Biochemist: The target is a SnoaL-like domain-containing protein from Hyphomicrobiales: MRRGGCAANIAVVRRLFEAIETRGDPKDFAARWAAYVEMYDPDVVIHEAFGLPCGGDYSGDDAVARHAQAFNAAWQGLQSINDRSLEPRFLADGDHVIVLWRQKGTSADGEVFDMPAVSVYQMKDGRIIDARMFHFDTAAVIGFLKRASRLVSAES

The starting minibinder is: MAENYTEEELEELAEKRPKEVGASEFFPDPAGKRRLRRIFVRRAKERGVESAKKIIRNIIEGLRARR

Co-folded model of the target and the binder:
């Protein structure tokens, strides 16, 4: 019997978003990263929006680490503390949690980016077994990341 | 195939693995060490010791990539 399944699943994904929002905080960083990794099933597949520098499917025992590393490389220096308030709203049905949130960034020359995003998580035994991320306008995300990347290269 | 380790054997492996990958650099305190041991044992019971070794390595390598 599944008791409180949707509520329990939302609680897990809420903790995931709290970990994402606080990843730049040096306090307890190692513990928060460990908790983040533990939220995923060993067989998880993470589907990052195609076309992004971090885009593609991530699977295998190192999927979570590889996705996080690729995401961090793509967004390096572009997410100040204000850009980490993702404003998540959570919906659940069956074994899925849907999150309405905002992908944010600020480039070195002050361009502010704020894009509606949706993530869909399939849950298994309280952990994420499938994660799929969507942006309202993926081309705009790509454009922002490309413009921001040229600024970093020009300064070095 | 299910792992045929006693609880004591699993706890010994769970204590050893973080040391093998240099976890004390990031988890110097007892609470952090207990967390890694719990993560190891849970994963070992679910997917076997080799998968547990990998999750501990992945945690530590992820932290190194950020330093």
């Amino acid at each position: 019997m599944r008791r409180g399944g949707c509520a329990a699943n939302i609680a897990v994904v809420r903790r995931l978003f709290e970990a994402i929002e606080t990843r730049g905080d040096p306090k307890d960083f190692a513990a928060r990263w460990a908790a983040y990794v533990e939220m995923y099933d060993p067989d998880v597949v993470i589907h990052e929006a195609f076309g992004l520098p971090c885009g593609g499917d991530y699977s295998g025992d190192d999927a979570v680490a590889r996705h996080a590393q690729a995401f961090n490389a793509a967004w390096q220096g572009l997410q100040s503390i204000n850009d980490r308030s993702l404003e998540p709203r959570f919906l659940a049905d069956g074994d899925h949690v849907i999150v309405l949130w905002r992908q944010k960034g600020t480039s070195a020359d002050g361009e502010v980016f704020d894009m509606p995003a949706v993530s869909v998580y399939q849950m298994k035994d309280g952990r994420i077994i499938d994660a799929r991320m969507f942006h309202f306008d993926t081309a705009a995300v790509i454009g922002f990341l490309k413009r921001a990347s040229r600024l970093v290269s020009a300064e070095s | 195939m299910a792992e045929n380790y006693t609880e004591e054997e699993l706890e010994e492996l769970a204590e050893k693995r973080p040391k093998e990958v240099g976890a004390s650099e990031f988890f110097p305190d007892p609470a952090g060490k207990r967390r890694l041991r719990r993560i190891f044992v849970r994963r070992a019971k679910e997917r076997g010791v080799e998968s547990a070794k990998k999750i501990i390595r992945n945690i530590i390598e992820g932290l190194r990539a950020r330093r």

Every structure and binding outcome here is predicted from a modelled interface, not measured.

For the first round, describe how R47K/L63K binds compared with our incumbent, the starting design.

Structural biologist: It is predicted to bind far more weakly, with no reliable placement. Binder R47 had salt bridges to target D41 and D43, while L63 nestled against target F29, A30 and W33. Lysine preserves the charge at 47, so charging that hydrophobic patch seems the likelier problem.

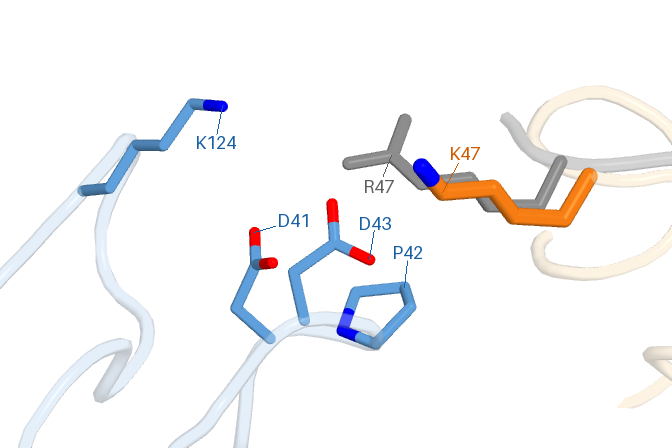
R47K overlaid on the earlier pose, old side chain gray and new orange, with target D41, P42, D43 and K124 in blue. The close-ups each come from a single predicted structure, whose polar contacts are dashed; the text follows the consensus of the predictions, so the two can differ.

Biochemist: Is binding diminished in F27P/I59F/L63F?

Structural biologist: Yes, sharply, in the prediction, and the pose is uncertain. Binder F27 touched target A30, and I59 met target W33, A34 and V37. Rings at 59 and 63 may be too bulky, or proline may distort the loop.

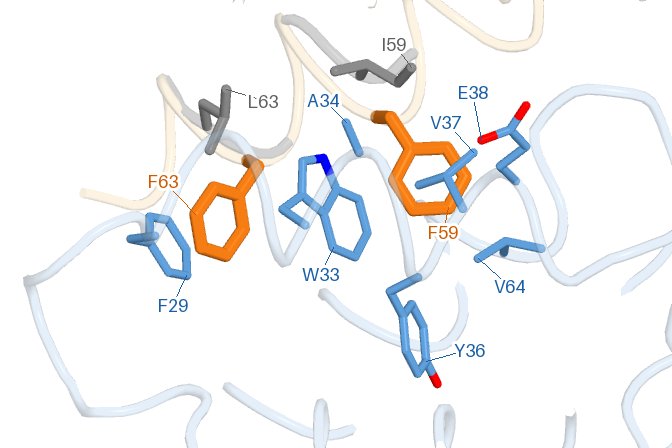
I59F/L63F overlaid on the earlier pose, near target F29, W33, A34 and V37.

Biochemist: Does I39N/N58M/G62M bind more tightly than the incumbent?

Structural biologist: No; predicted binding is far weaker, without a dependable pose. Binder I39 leaned on target E38, and N58 hydrogen-bonded to the target's D61 backbone. Methionine's side chain cannot replace that bond, and at 62 it may crowd target W33.

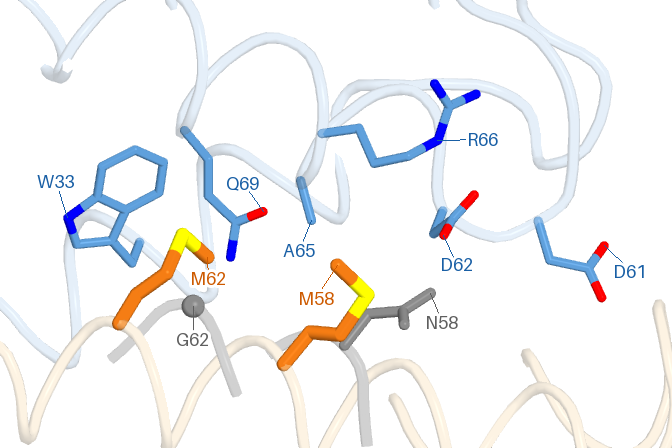
N58M/G62M beside target W33, D61 and D62.

Biochemist: How does E46S/R47H/K54Y compare?

Structural biologist: It is expected to bind much more weakly, and no clear pose emerges. All three original residues formed salt bridges: E46 with target R127, R47 with target D41 and D43, and K54 with target D61. Losing those complementary charges together probably hurts.

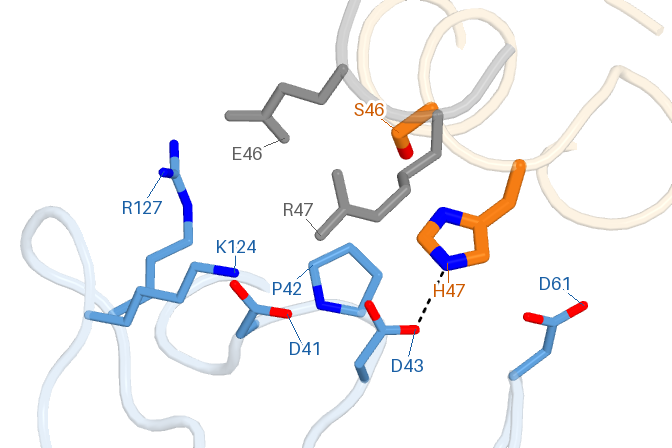
E46S/R47H near target D41, D43 and R127.

Biochemist: Does K54R diminish binding?

Structural biologist: No; predicted binding is enhanced, and this becomes the incumbent. Arginine keeps lysine's packing and salt bridge with target D61, while binder I59 loses target A34. Arginine's broader charged group may engage aspartate better, though the contacts alone don't explain the gain.

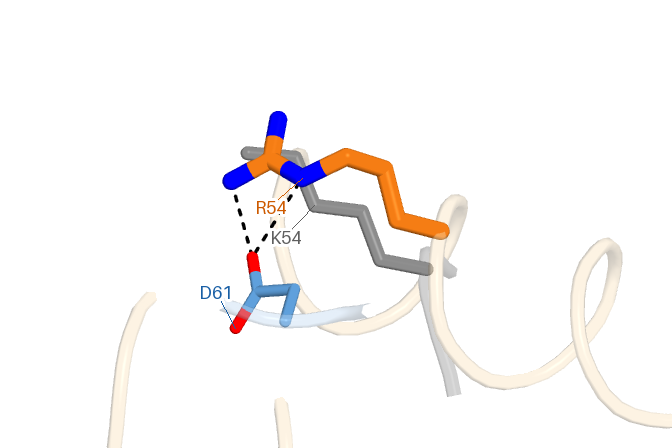
K54R beside target D61.

Biochemist: Does R43Y/I59W bind more tightly?

Structural biologist: No; modelled binding is far weaker, and the binder cannot be placed reliably. Tyrosine removes the charge that paired binder R43 with target D61, and tryptophan may overfill I59's place against target V37.

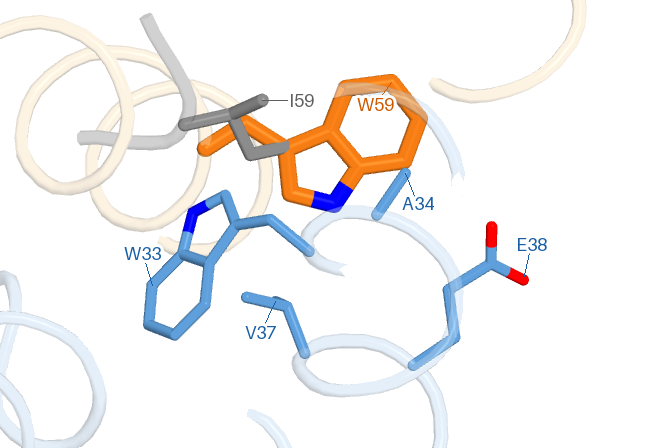
I59W near target W33, A34 and V37.

Biochemist: Describe how I59L binds compared with the incumbent.

Structural biologist: More weakly, by prediction. Leucine keeps the backbone hydrogen bond to target W33 but packs against W33 and A34 instead of V37. Binder I55 also leaves target V37, for D61. Isoleucine's shape seems better suited to covering that valine.

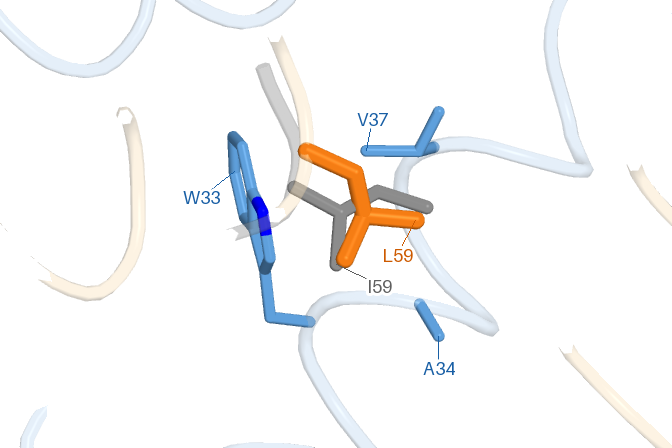
I59L with target W33, A34 and V37.

Biochemist: Is binding diminished in F27Y/I55Q?

Structural biologist: Yes, computed binding drops steeply, leaving no trustworthy pose. Glutamine puts a polar group where binder I55 covered target V37, and tyrosine adds a hydroxyl to the ring that met target A30. Either could disturb nonpolar packing.

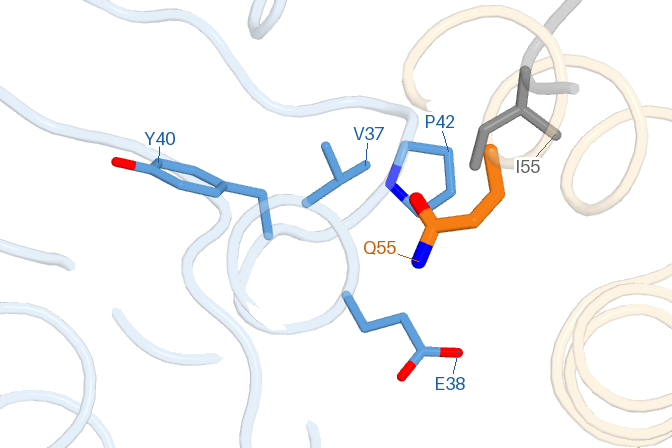
I55Q near target V37, E38, Y40 and P42.

Biochemist: Does R47K/R66M bind more tightly?

Structural biologist: Yes, it is predicted to, and both changes carry forward. Binder K47 keeps target P42 and the D43 salt bridge, though not arginine's hydrogen bond to the P42 backbone. M66 reaches target W33 as well as F29, and binder E46 gains target P42. Methionine plausibly suits those aromatic rings, but its contribution isn't isolated.

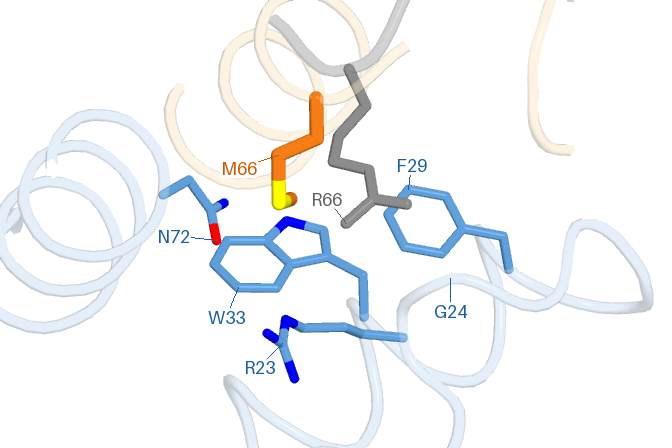
R66M near target F29, W33 and N72.

Biochemist: How does L63Q compare with this incumbent?

Structural biologist: Its predicted binding is far weaker, with no convincing pose. Binder L63 lay against target F29, A30 and W33. Glutamine is similar in size but polar, which suggests this patch needs a hydrophobic partner.

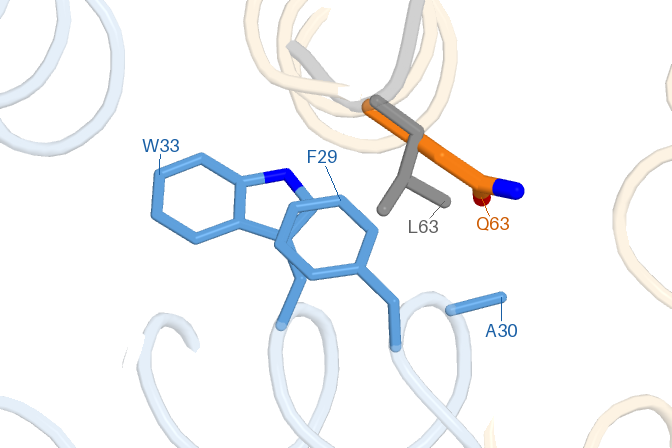
L63Q with target F29, A30 and W33.

Biochemist: Is binding diminished in R67Q?

Structural biologist: No, it is predicted to be about the same, and the incumbent stays. Neither residue at the binder's tail makes lasting contact with the target.

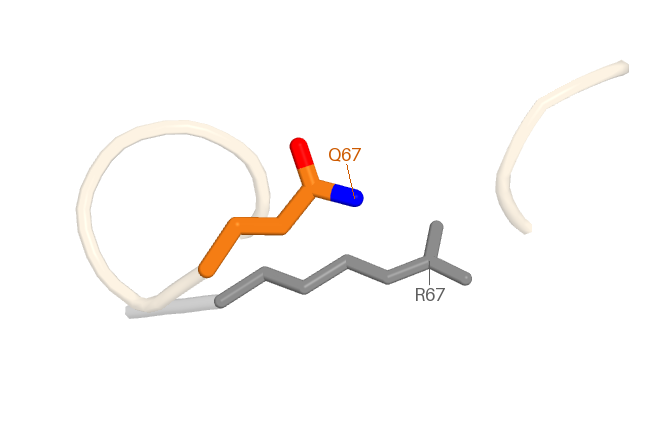
R67Q, with no target residue near enough to draw.

Biochemist: Does I39G/R42I/R54Q bind more tightly?

Structural biologist: No; computed binding is much weaker and the placement unresolved. Binder I39 and R42 rested against target E38 and R127, respectively, and R54 paired with target D61. Glutamine cannot make that salt bridge, and glycine may also loosen the binder's second helix.

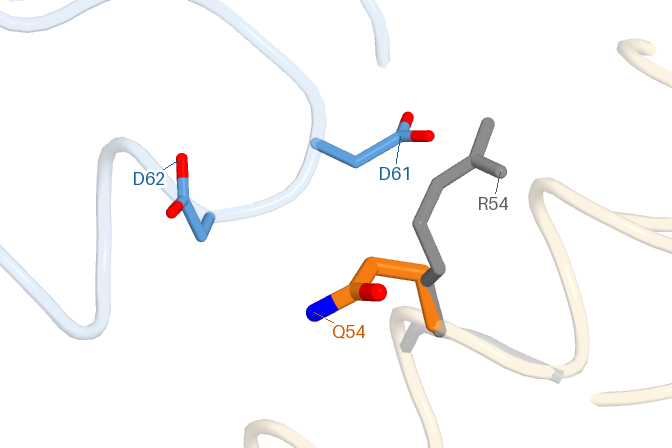
R54Q overlaid on the earlier pose, beside target D61 and D62.

Biochemist: Describe how K47R/L63I binds.

Structural biologist: Far more weakly than the incumbent, in the model. Binder R47 retains the salt bridge to target D43 but loses P42; I63 retains target F29 and W33 but loses A30. Binder M66 gains target N72. Since earlier incumbents accommodate R47, I suspect the altered branching at 63.

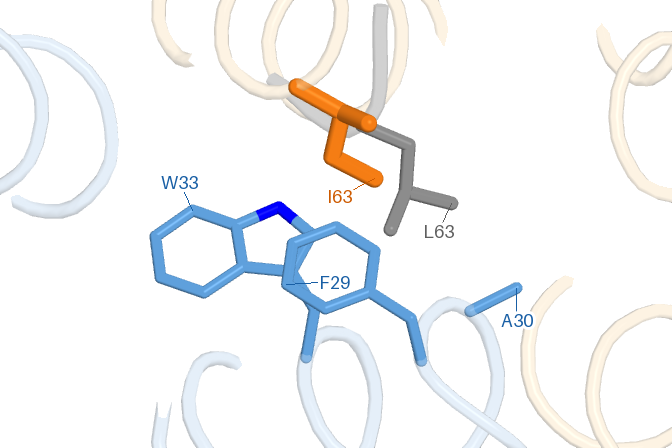
L63I with target F29, A30 and W33.

Biochemist: Is binding diminished in R42W?

Structural biologist: Yes, predicted binding falls. Binder R42 sat against the like-charged target R127. Tryptophan removes that repulsion and touches target E38, P42 and R127, but binder E46 loses its P42 contact and R127 salt bridge. That loss may outweigh the added packing.

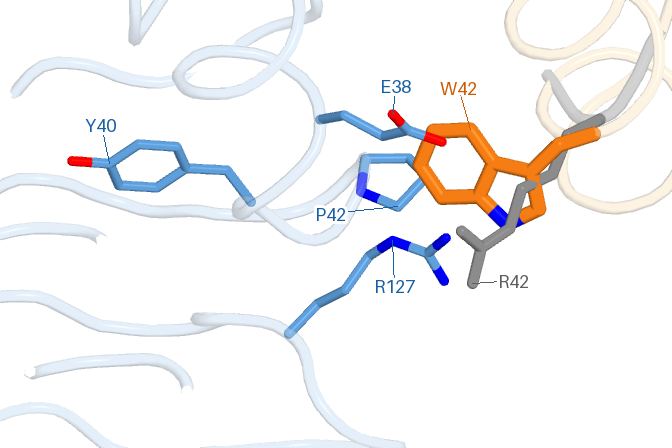
R42W near target E38, P42 and R127.

Biochemist: Does F27N/R35P/R43Y bind more tightly?

Structural biologist: No; it is expected to bind far more weakly, and the pose shifts. Binder position 27 loses target A30 and A34, and 35 loses its salt bridge to target E38. Y43 trades target P42 and D61 for hydrogen bonds to E38 and R127. New salt bridges elsewhere apparently cannot compensate, and proline may disrupt the helix.

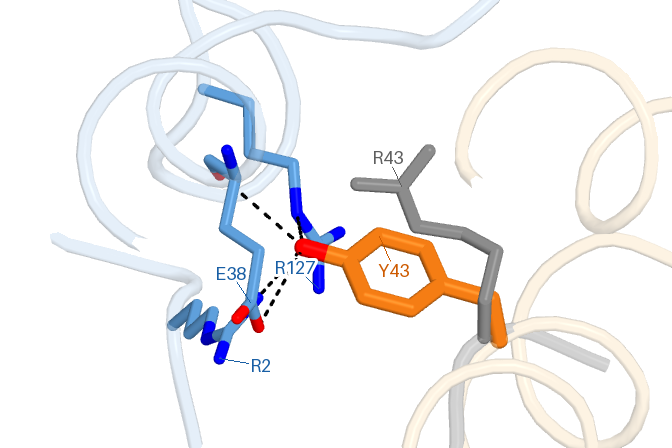
R43Y near target R2, E38 and R127, with the old binder overlaid on the new pose.

Biochemist: How does R35H/R42Y/E46I compare?

Structural biologist: Modelled binding is much weaker. Binder Y42 still meets target R127, and I39 gains target A34, but the salt bridges from binder R35 to target E38 and binder E46 to target R127 disappear. Again, packing seems a poor substitute for charge pairing.

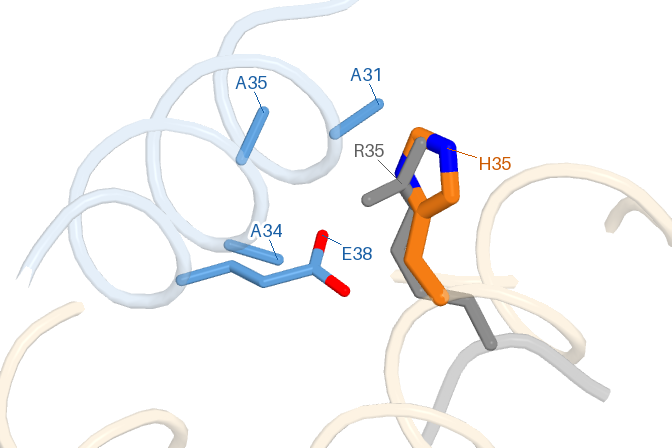
R35H near target A31, A34, A35 and E38.

Biochemist: Is binding diminished in K19R/S24A/G62S?

Structural biologist: No; it is predicted to improve, making this the incumbent. Binder G62 only grazed target W33 and Q69, whereas serine settles against W33. Positions 19 and 24 have no persistent target contact before or after. Serine is the plausible contributor, though the others could help indirectly.

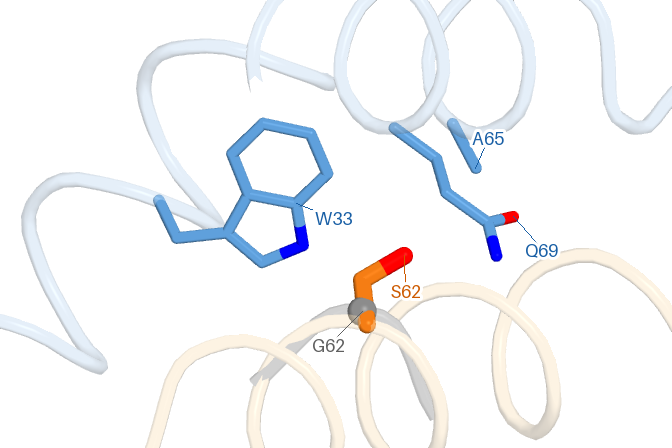
G62S with target W33, A65 and Q69.

Biochemist: Does I59A bind more tightly?

Structural biologist: No; computed binding is far weaker. Alanine loses target V37 and only brushes W33. Binder R54 also loses packing against target D61, and N58 lets go of target D61 and D62, suggesting that isoleucine helps seat the whole third helix.

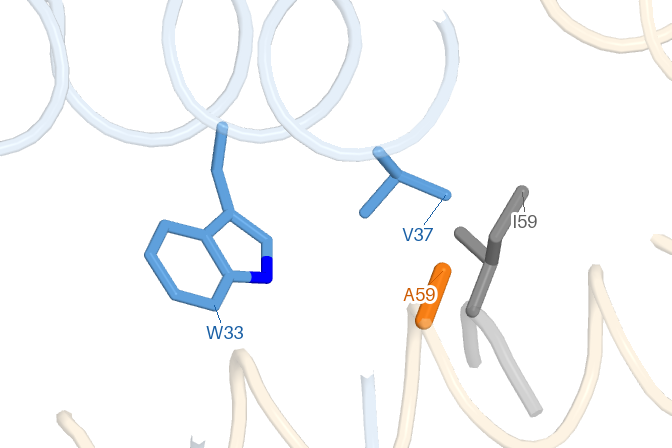
I59A with target W33 and V37.

Biochemist: Describe how F27M binds compared with the incumbent.

Structural biologist: Far more weakly, by prediction. Methionine still touches target A30 and A34, and binder R35 even gains packing against target A34 and A35, so the contacts don't explain it. Perhaps a rigid ring fits those alanines better.

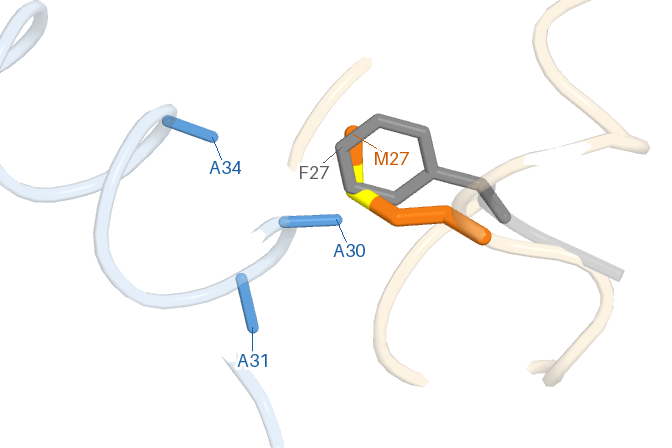
F27M near target A30, A31 and A34.

Biochemist: Which design is best overall?

Structural biologist: The one carrying K19R/S24A/R47K/K54R/G62S/R66M. Its interface is confidently modelled, and it is predicted to bind far better than the start: MAENYTEEELEELAEKRPREVGAAEFFPDPAGKRRLRRIFVRRAKEKGVESAKRIIRNIIESLRAMR

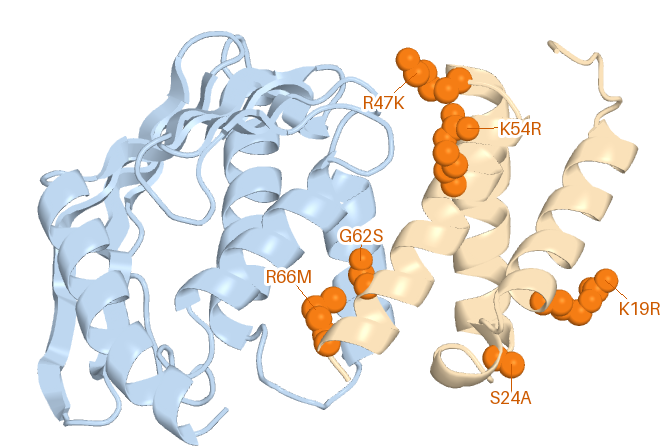
The final complex, target pale blue and binder pale orange, with side chains that differ from the start as orange spheres.

Biochemist: What does this target want from a binder?

Structural biologist: The predictions favor closely fitted hydrophobic side chains: binder F27 on target A30 and A34, isoleucines at 55 and 59 on target V37, and leucine at 63 with methionine at 66 on target F29 and W33. A small serine at 62 fits beside that tryptophan.

Around these, they favor complementary charges: binder R35 and R38 with target E38, binder R43 and R54 with target D61, binder K47 with target D43, and binder E46 with target R127. Binder S51 and N58 add hydrogen bonds to target D61.

They argue against polar residues on the hydrophobic patch, shrinking or enlarging position 59, and trading salt bridges for bulk. Even the conservative I59L and F27M weaken predicted binding, so shape appears to matter as well as hydrophobicity.